# Nanobody variants against a Selenomonas immunity protein 40 domain-containing protein

Target sequence: MKKIEIPSDMMKIAISLKSFGIDGCAWRARDALAVISYLSEQNAVILGGDVYKIMGNQIGTAYAGWHYDPITTKSARENIRVGEEKAVAYIRHFLQRNGDDFIYAIVFQVFINDFCLETGY

Starting nanobody (VHH): QWQLVESGGGLVQAGGSLRLSCTASGFTADILREGWYRQTAGNEREWVAFIDYNGIALYADSVKGRFTISRDNAKNTVYLQMNSLKPEDTAVYYCATRVYYNDRLFDYWGQGTPVTVSS

The predicted pose of the binder on its target:
Amino acid sequence: MKKIEIPSDMMKIAISLKSFGIDGCAWRARDALAVISYLSEQNAVILGGDVYKIMGNQIGTAYAGWHYDPITTKSARENIRVGEEKAVAYIRHFLQRNGDDFIYAIVFQVFINDFCLETGY
Amino acid sequence: QWQLVESGGGLVQAGGSLRLSCTASGFTADILREGWYRQTAGNEREWVAFIDYNGIALYADSVKGRFTISRDNAKNTVYLQMNSLKPEDTAVYYCATRVYYNDRLFDYWGQGTPVTVSS
């Protein structure tokens, strides 16, 4: 299946989670929204994310996150749209409520690129 | 009323350049991204490029290195500079914006501007 790679310009502004002991990275709210938009345009469904707090040179858990379970009776396009909406709403509400000292790790899944409903059955 | 108006399309020889403009008016919602799509007859719209509110620009593989998207916030205008044009770039080009409003995402589209690249 196709592999989605996050563009280097977006990776440059990511914050490593290695100080928390995780192989991965996360983004501040506005950057996370841009990554989510990119992934959705590349036919990935956003399955959720985890929130971490920046504490100087260290990263801690915010004990917060969201998830979306794709619905098998919806099209890939609909699941991608709903997953994106949930993620955007969560991050914007979290930012408004808690401020900008948080970063968001994003979990996503690639739908099949050539999913053509008319030819795929 | 929220409006997107494209301009700058036309006929150009292969190897030439065009600059498309998309001017937005009336938008008061949070704009998440602005971009360009193109469509040939009988096909679905194809994503070309978008620019996010941080100014990060992203491109489809077919246009990387030839096209540049930019924004002038003072004029509420997004540009697509298209260089080294090929006949395969012939399409109707649409400006699009994705906004966040009332916990929902909405897509707005311009009317389209035709681009023809002749060999």

The site on this Selenomonas protein is mostly helical. One side runs from target R30 to Q42, with P7 and M10 nearby. The other runs from target R77 to H93, where nonpolar V88 and A89 sit among charged side chains. Numbering is sequential along each chain and follows no antibody scheme.

All structures and effects described here come from computational prediction, and none is measured. Each round modifies the parent sequence, meaning the best design so far.

## Round 1: R98G

In the binder's CDR3, R98 forms a salt bridge with target E84 while lying close to the like charge of target R81. Its replacement by glycine ranks worse, and the starting design remains the parent. The variant has no reliable pose, but the salt bridge may be worth more than relief from the repulsion.

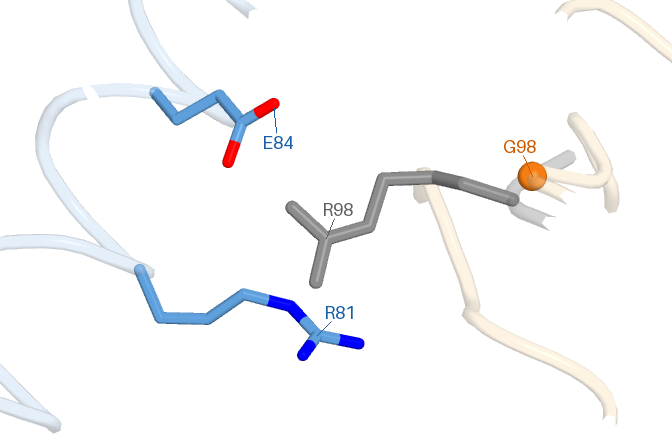
R98G is laid onto the parent's pose near target R81 and E84, with the old side chain gray, the new residue orange and target residues blue. The close-ups each come from a single predicted structure, whose polar contacts are dashed; a bond that most other predictions lack is treated as absent in the text.

## Round 2: A57P+F106Y

Binder A57 in CDR2 has no steady target contact, and F106 in CDR3 only grazes target R81. The pair is predicted to be advantageous and enters the parent sequence.

Neither new residue touches the target consistently. Elsewhere, binder Y53 gains a hydrogen bond to target R92, and binder R98 is no longer close to target R81. Binder R33 loses its bond to the backbone of target S37, and binder I56 leaves target M10. An effect on loop shape is possible, but the contacts neither explain the gain clearly nor single out either replacement.

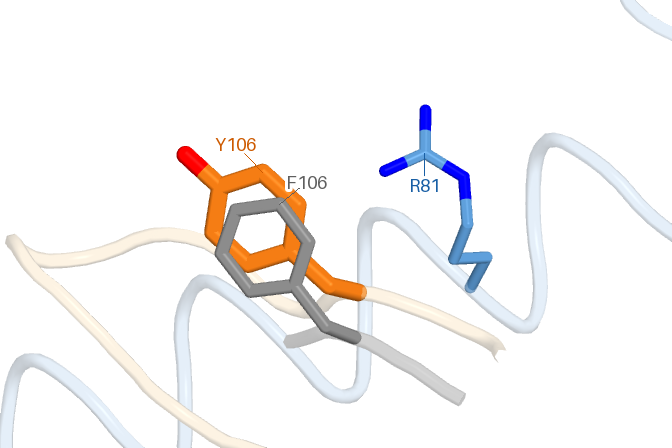
F106Y is shown beside target R81.

## Round 3: D52R

Binder D52 in CDR2 makes only light contact with target M10 and A34. With arginine, predicted binding is far weaker, so D52 stays. No dependable complex emerges; a long, positive side chain may not fit where a short acid sits.

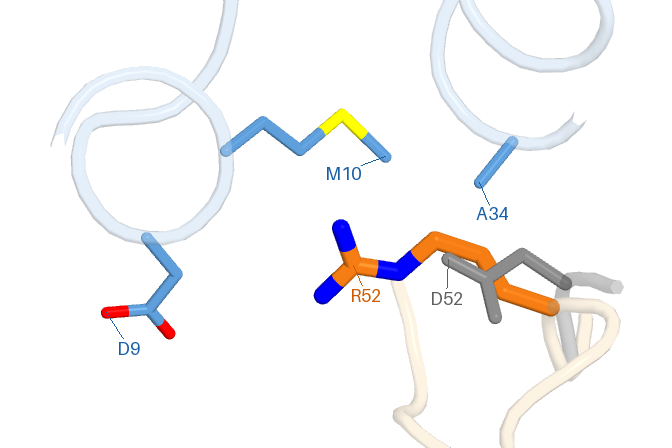
D52R is overlaid on the parent's pose near target D9, M10 and A34.

## Round 4: Y100W

The ring of binder Y100 in CDR3 rests on target V88, A89 and R92. Tryptophan ranks worse and is not kept. Its placement is uncertain, though the fused rings may be too bulky for this patch.

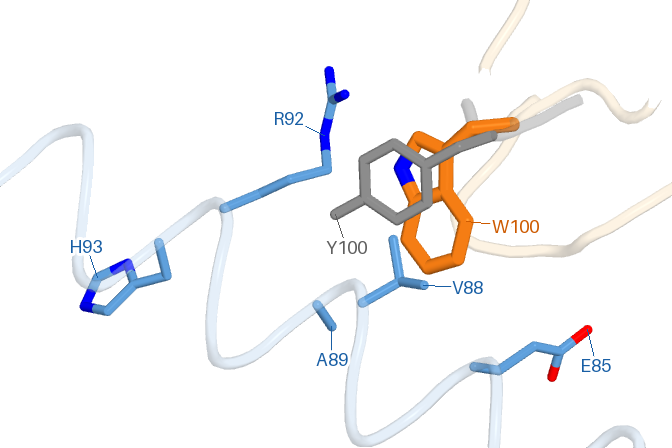
Y100W is shown with target E85, V88, A89, R92 and H93.

## Round 5: L105P

Binder L105 in CDR3 lies against target E84 and E85, and its backbone forms a hydrogen bond with E85. The replacement is predicted to be damaging, and the parent keeps leucine. The new pose is unresolved. Proline lacks an amide hydrogen and restricts the backbone, so it could disturb both the bond and the packing.

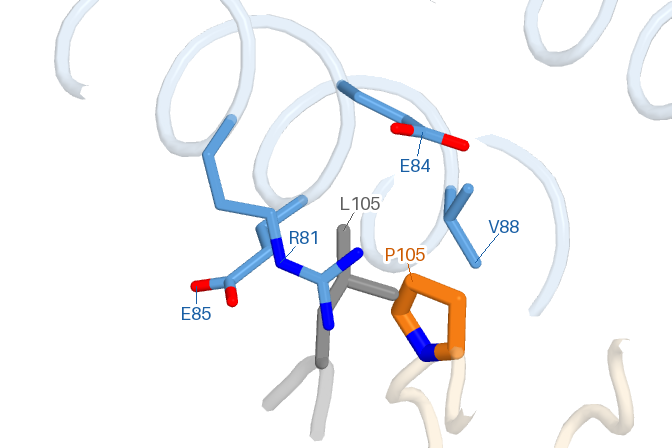
L105P appears alongside target R81, E84, E85 and V88.

## Round 6: L32I

In CDR1, binder L32 contacts target V88. Predicted binding is weaker with isoleucine, and the parent is unchanged. The variant cannot be placed with confidence. Because the two residues are isomers, the likely issue is shape, with isoleucine branching closer to the backbone.

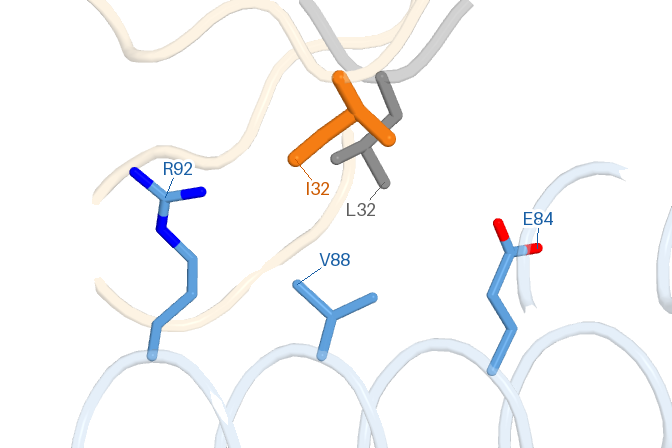
L32I is shown near target E84, V88 and R92.

## Round 7: Y100F

This replacement removes the hydroxyl from binder Y100, which covers target V88, A89 and R92. The variant ranks better and becomes the parent sequence.

F100 covers the same residues. The backbone of binder L105 gains a hydrogen bond to target R81, binder R98 again approaches that arginine, and binder Y53 loses its hydrogen bond to target R92. The patch seems to suit a plain phenyl ring, perhaps because a hydroxyl is costly to shield from water.

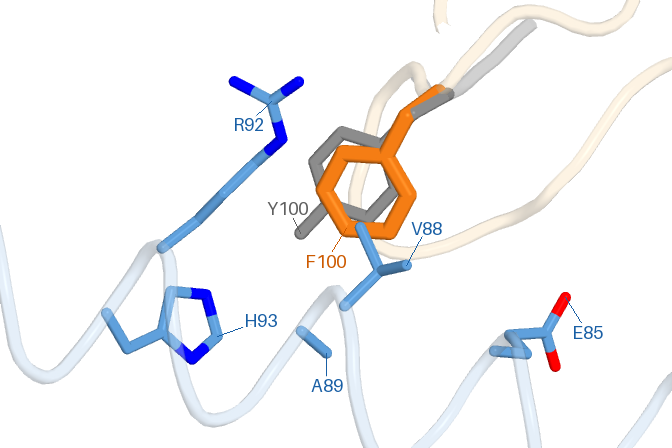
Y100F is drawn against target E85, V88, A89, R92 and H93.

## Round 8: L58Y

Binder L58 in CDR2 sits against target P7 and Y38. Tyrosine gives stronger predicted binding and is carried forward. Y58 retains both contacts and also reaches target M10, while binder N54 loses a hydrogen bond to target D31. The broader ring probably covers this largely nonpolar surface more fully.

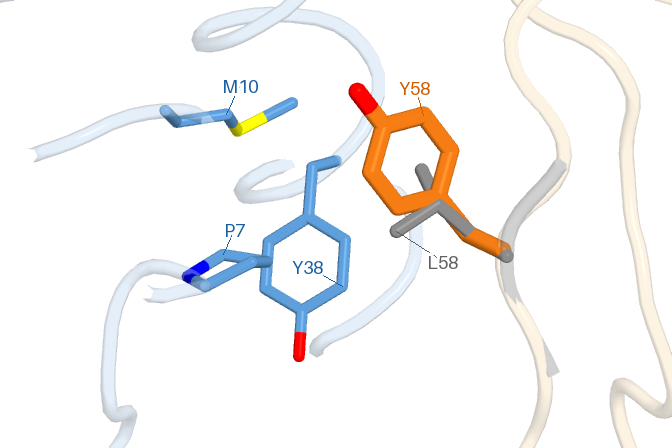
L58Y is shown with target P7, M10 and Y38.

## Round 9: R33E+Y53R

Binder R33 in CDR1 forms a hydrogen bond with target S37 and salt bridges with target E41 and E84. Binder Y53 in CDR2 leans on target L33 and R92. Together the replacements rank far worse, and both are dropped.

There is no trustworthy pose to inspect. Placing an acid between two target glutamates is a plausible cause, but binder R53 could also be repelled by target R92.

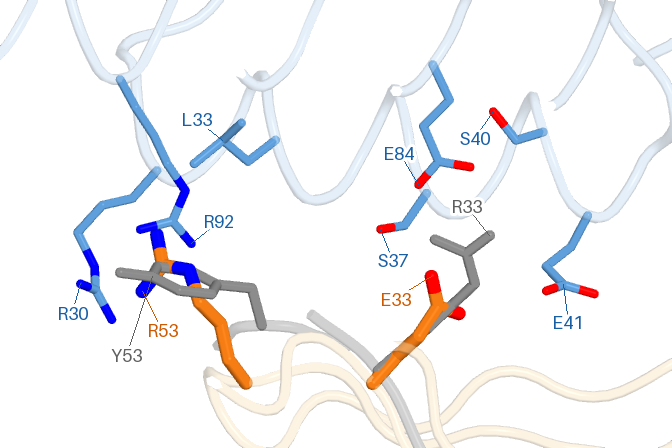
R33E+Y53R is laid onto the parent's pose among target R30, L33, S37, E41, E84 and R92.

## Round 10: Y58M+F100Y

Binder Y58 covers target P7, M10 and Y38, while binder F100 covers target V88, A89 and R92. The combination is predicted to be damaging, so the parent stands.

M58 trades target P7 for A34, and Y100 keeps the same partners. In the binder framework, E44 gains a salt bridge to target R77, and W47 meets target Y38 and E41. Binder D52 and Y53 lose contact with target A34 and R92, respectively. Round 7 suggests that the restored hydroxyl contributes to the decline; methionine's share is unknown.

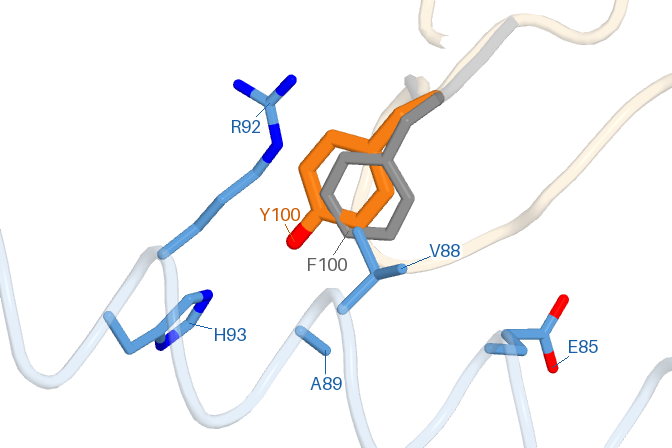
F100Y appears with target E85, V88, A89, R92 and H93.

## Round 11: F100G

Glycine removes the binder ring that lies across target V88, A89 and R92. Predicted binding is much weaker, and F100 is retained. No reliable pose results, but lost packing and a looser loop are likely costs. Of the residues tried here, phenylalanine appears to balance size and nonpolar character best.

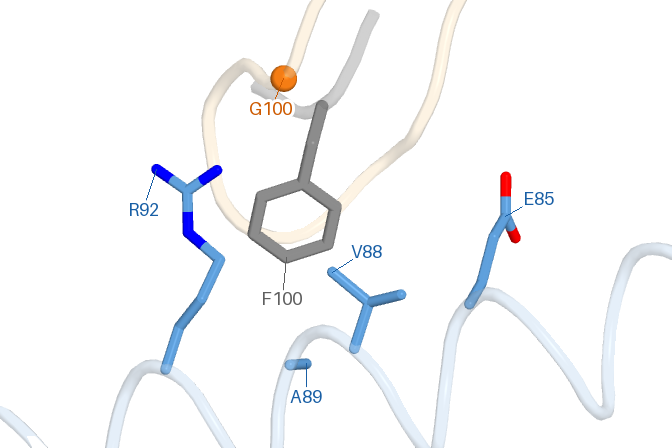
F100G is shown beside target E85, V88, A89 and R92.

## Round 12: R33K+R104Y

Binder R33 engages target S37, E41 and E84, and binder R104 in CDR3 rests against target E85. This pair is predicted to be severely damaging and is set aside.

The new contacts are uncertain. Lysine keeps the charge but may not span several partners as arginine's guanidinium group does. Losing the binder's positive charge at position 104, near an acid, could matter as well.

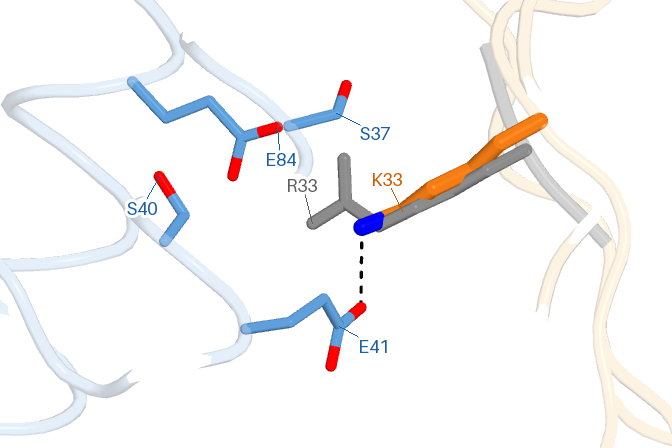
R33K is drawn with target S37, S40, E41 and E84.

## Round 13: D103E+Y106V

In CDR3, binder D103 touches target A89 and forms a hydrogen bond with target H93, while binder Y106 brushes target R81. The pair is predicted to be tolerated, ranking about level with the parent, which stays in place.

E103 keeps the bond to target H93, and V106 has no steady contact. Binder N54 regains its bond to target D31, while binder Y53 leaves target R92. Either acid seems able to reach the histidine, and the ring at binder position 106 may add little directly.

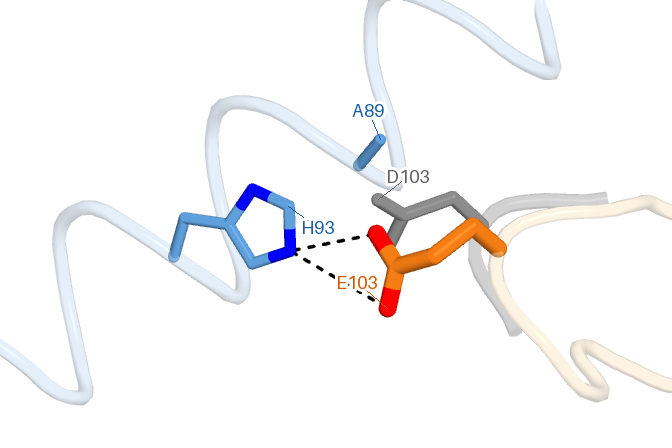
D103E is shown near target A89 and H93.

## Round 14: Y53L

In the parent, binder Y53 contacts target L33 and R92. Leucine ranks better and joins the parent sequence. L53 gives up target R92, nestles against target R30, L33 and A34, and forms a hydrogen bond to R30 through its own backbone. The smaller aliphatic side chain may let CDR2 settle more closely against this helix.

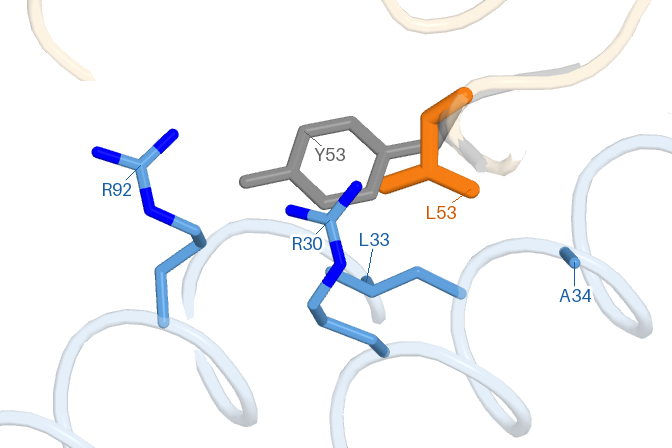
Y53L appears among target R30, L33, A34 and R92.

## Round 15: R98G

In the current parent, binder R98 still pairs with target E84 and lies near target R81. Glycine ranks far worse in this background and is not adopted. As in round 1, the pose is unreliable. Both results suggest that arginine is useful despite the neighboring positive charge, through its salt bridge or by limiting loop flexibility.

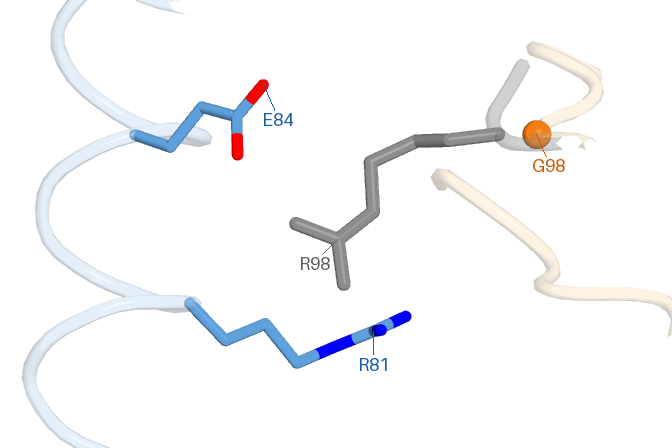
R98G is overlaid on the parent's pose beside target R81 and E84.

## Round 16: N54D

Binder N54 in CDR2 forms hydrogen bonds with target R30, including its backbone. Aspartate weakens predicted binding, so asparagine stays.

D54 makes a salt bridge with target R30, and binder W47 gains contact with target Y38. However, binder L53 loses its backbone bond to target R30 and its packing against target L33 and A34. The new charge pair apparently fails to repay the disturbance next door.

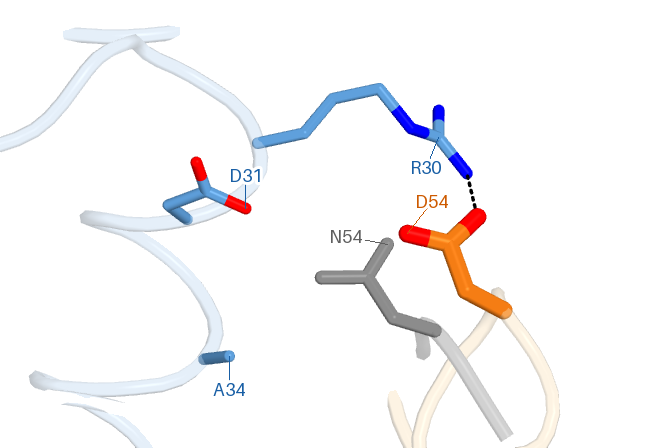
N54D is shown with target R30, D31 and A34.

## The best-ranked design

The parent from round 14 carries Y53L+A57P+L58Y+Y100F+F106Y. It ranks far better than the start and has a confidently predicted interface.

Final sequence: QWQLVESGGGLVQAGGSLRLSCTASGFTADILREGWYRQTAGNEREWVAFIDLNGIPYYADSVKGRFTISRDNAKNTVYLQMNSLKPEDTAVYYCATRVFYNDRLYDYWGQGTPVTVSS

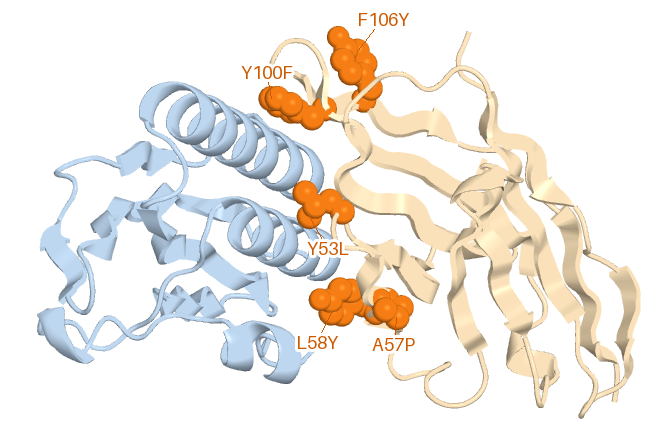
The whole final complex shows the target in pale blue, the binder in pale orange and side chains that differ from the start as orange spheres.

## What this target wants from a binder

The predictions favor well-fitted packing on three patches: binder F100 on target V88, A89 and R92; binder Y58 on target P7, M10 and Y38; and binder L53 on target R30, L33 and A34. They also prefer leucine to isoleucine at binder position 32, and to proline at 105.

The favored designs meet target E41 and E84 with binder R33 and R98, although R33 is only varied alongside other replacements. Binder D30, E44 and D107 form modelled salt bridges with target R92, R77 and R81, respectively, but their importance is untested. Either acid appears acceptable at binder position 103.

On the binder, the predictions argue against glycine at 98 or 100, tryptophan at 100 and arginine at 52. They also favor neutral asparagine over aspartate at 54, where a new salt bridge comes with a loss of neighboring packing.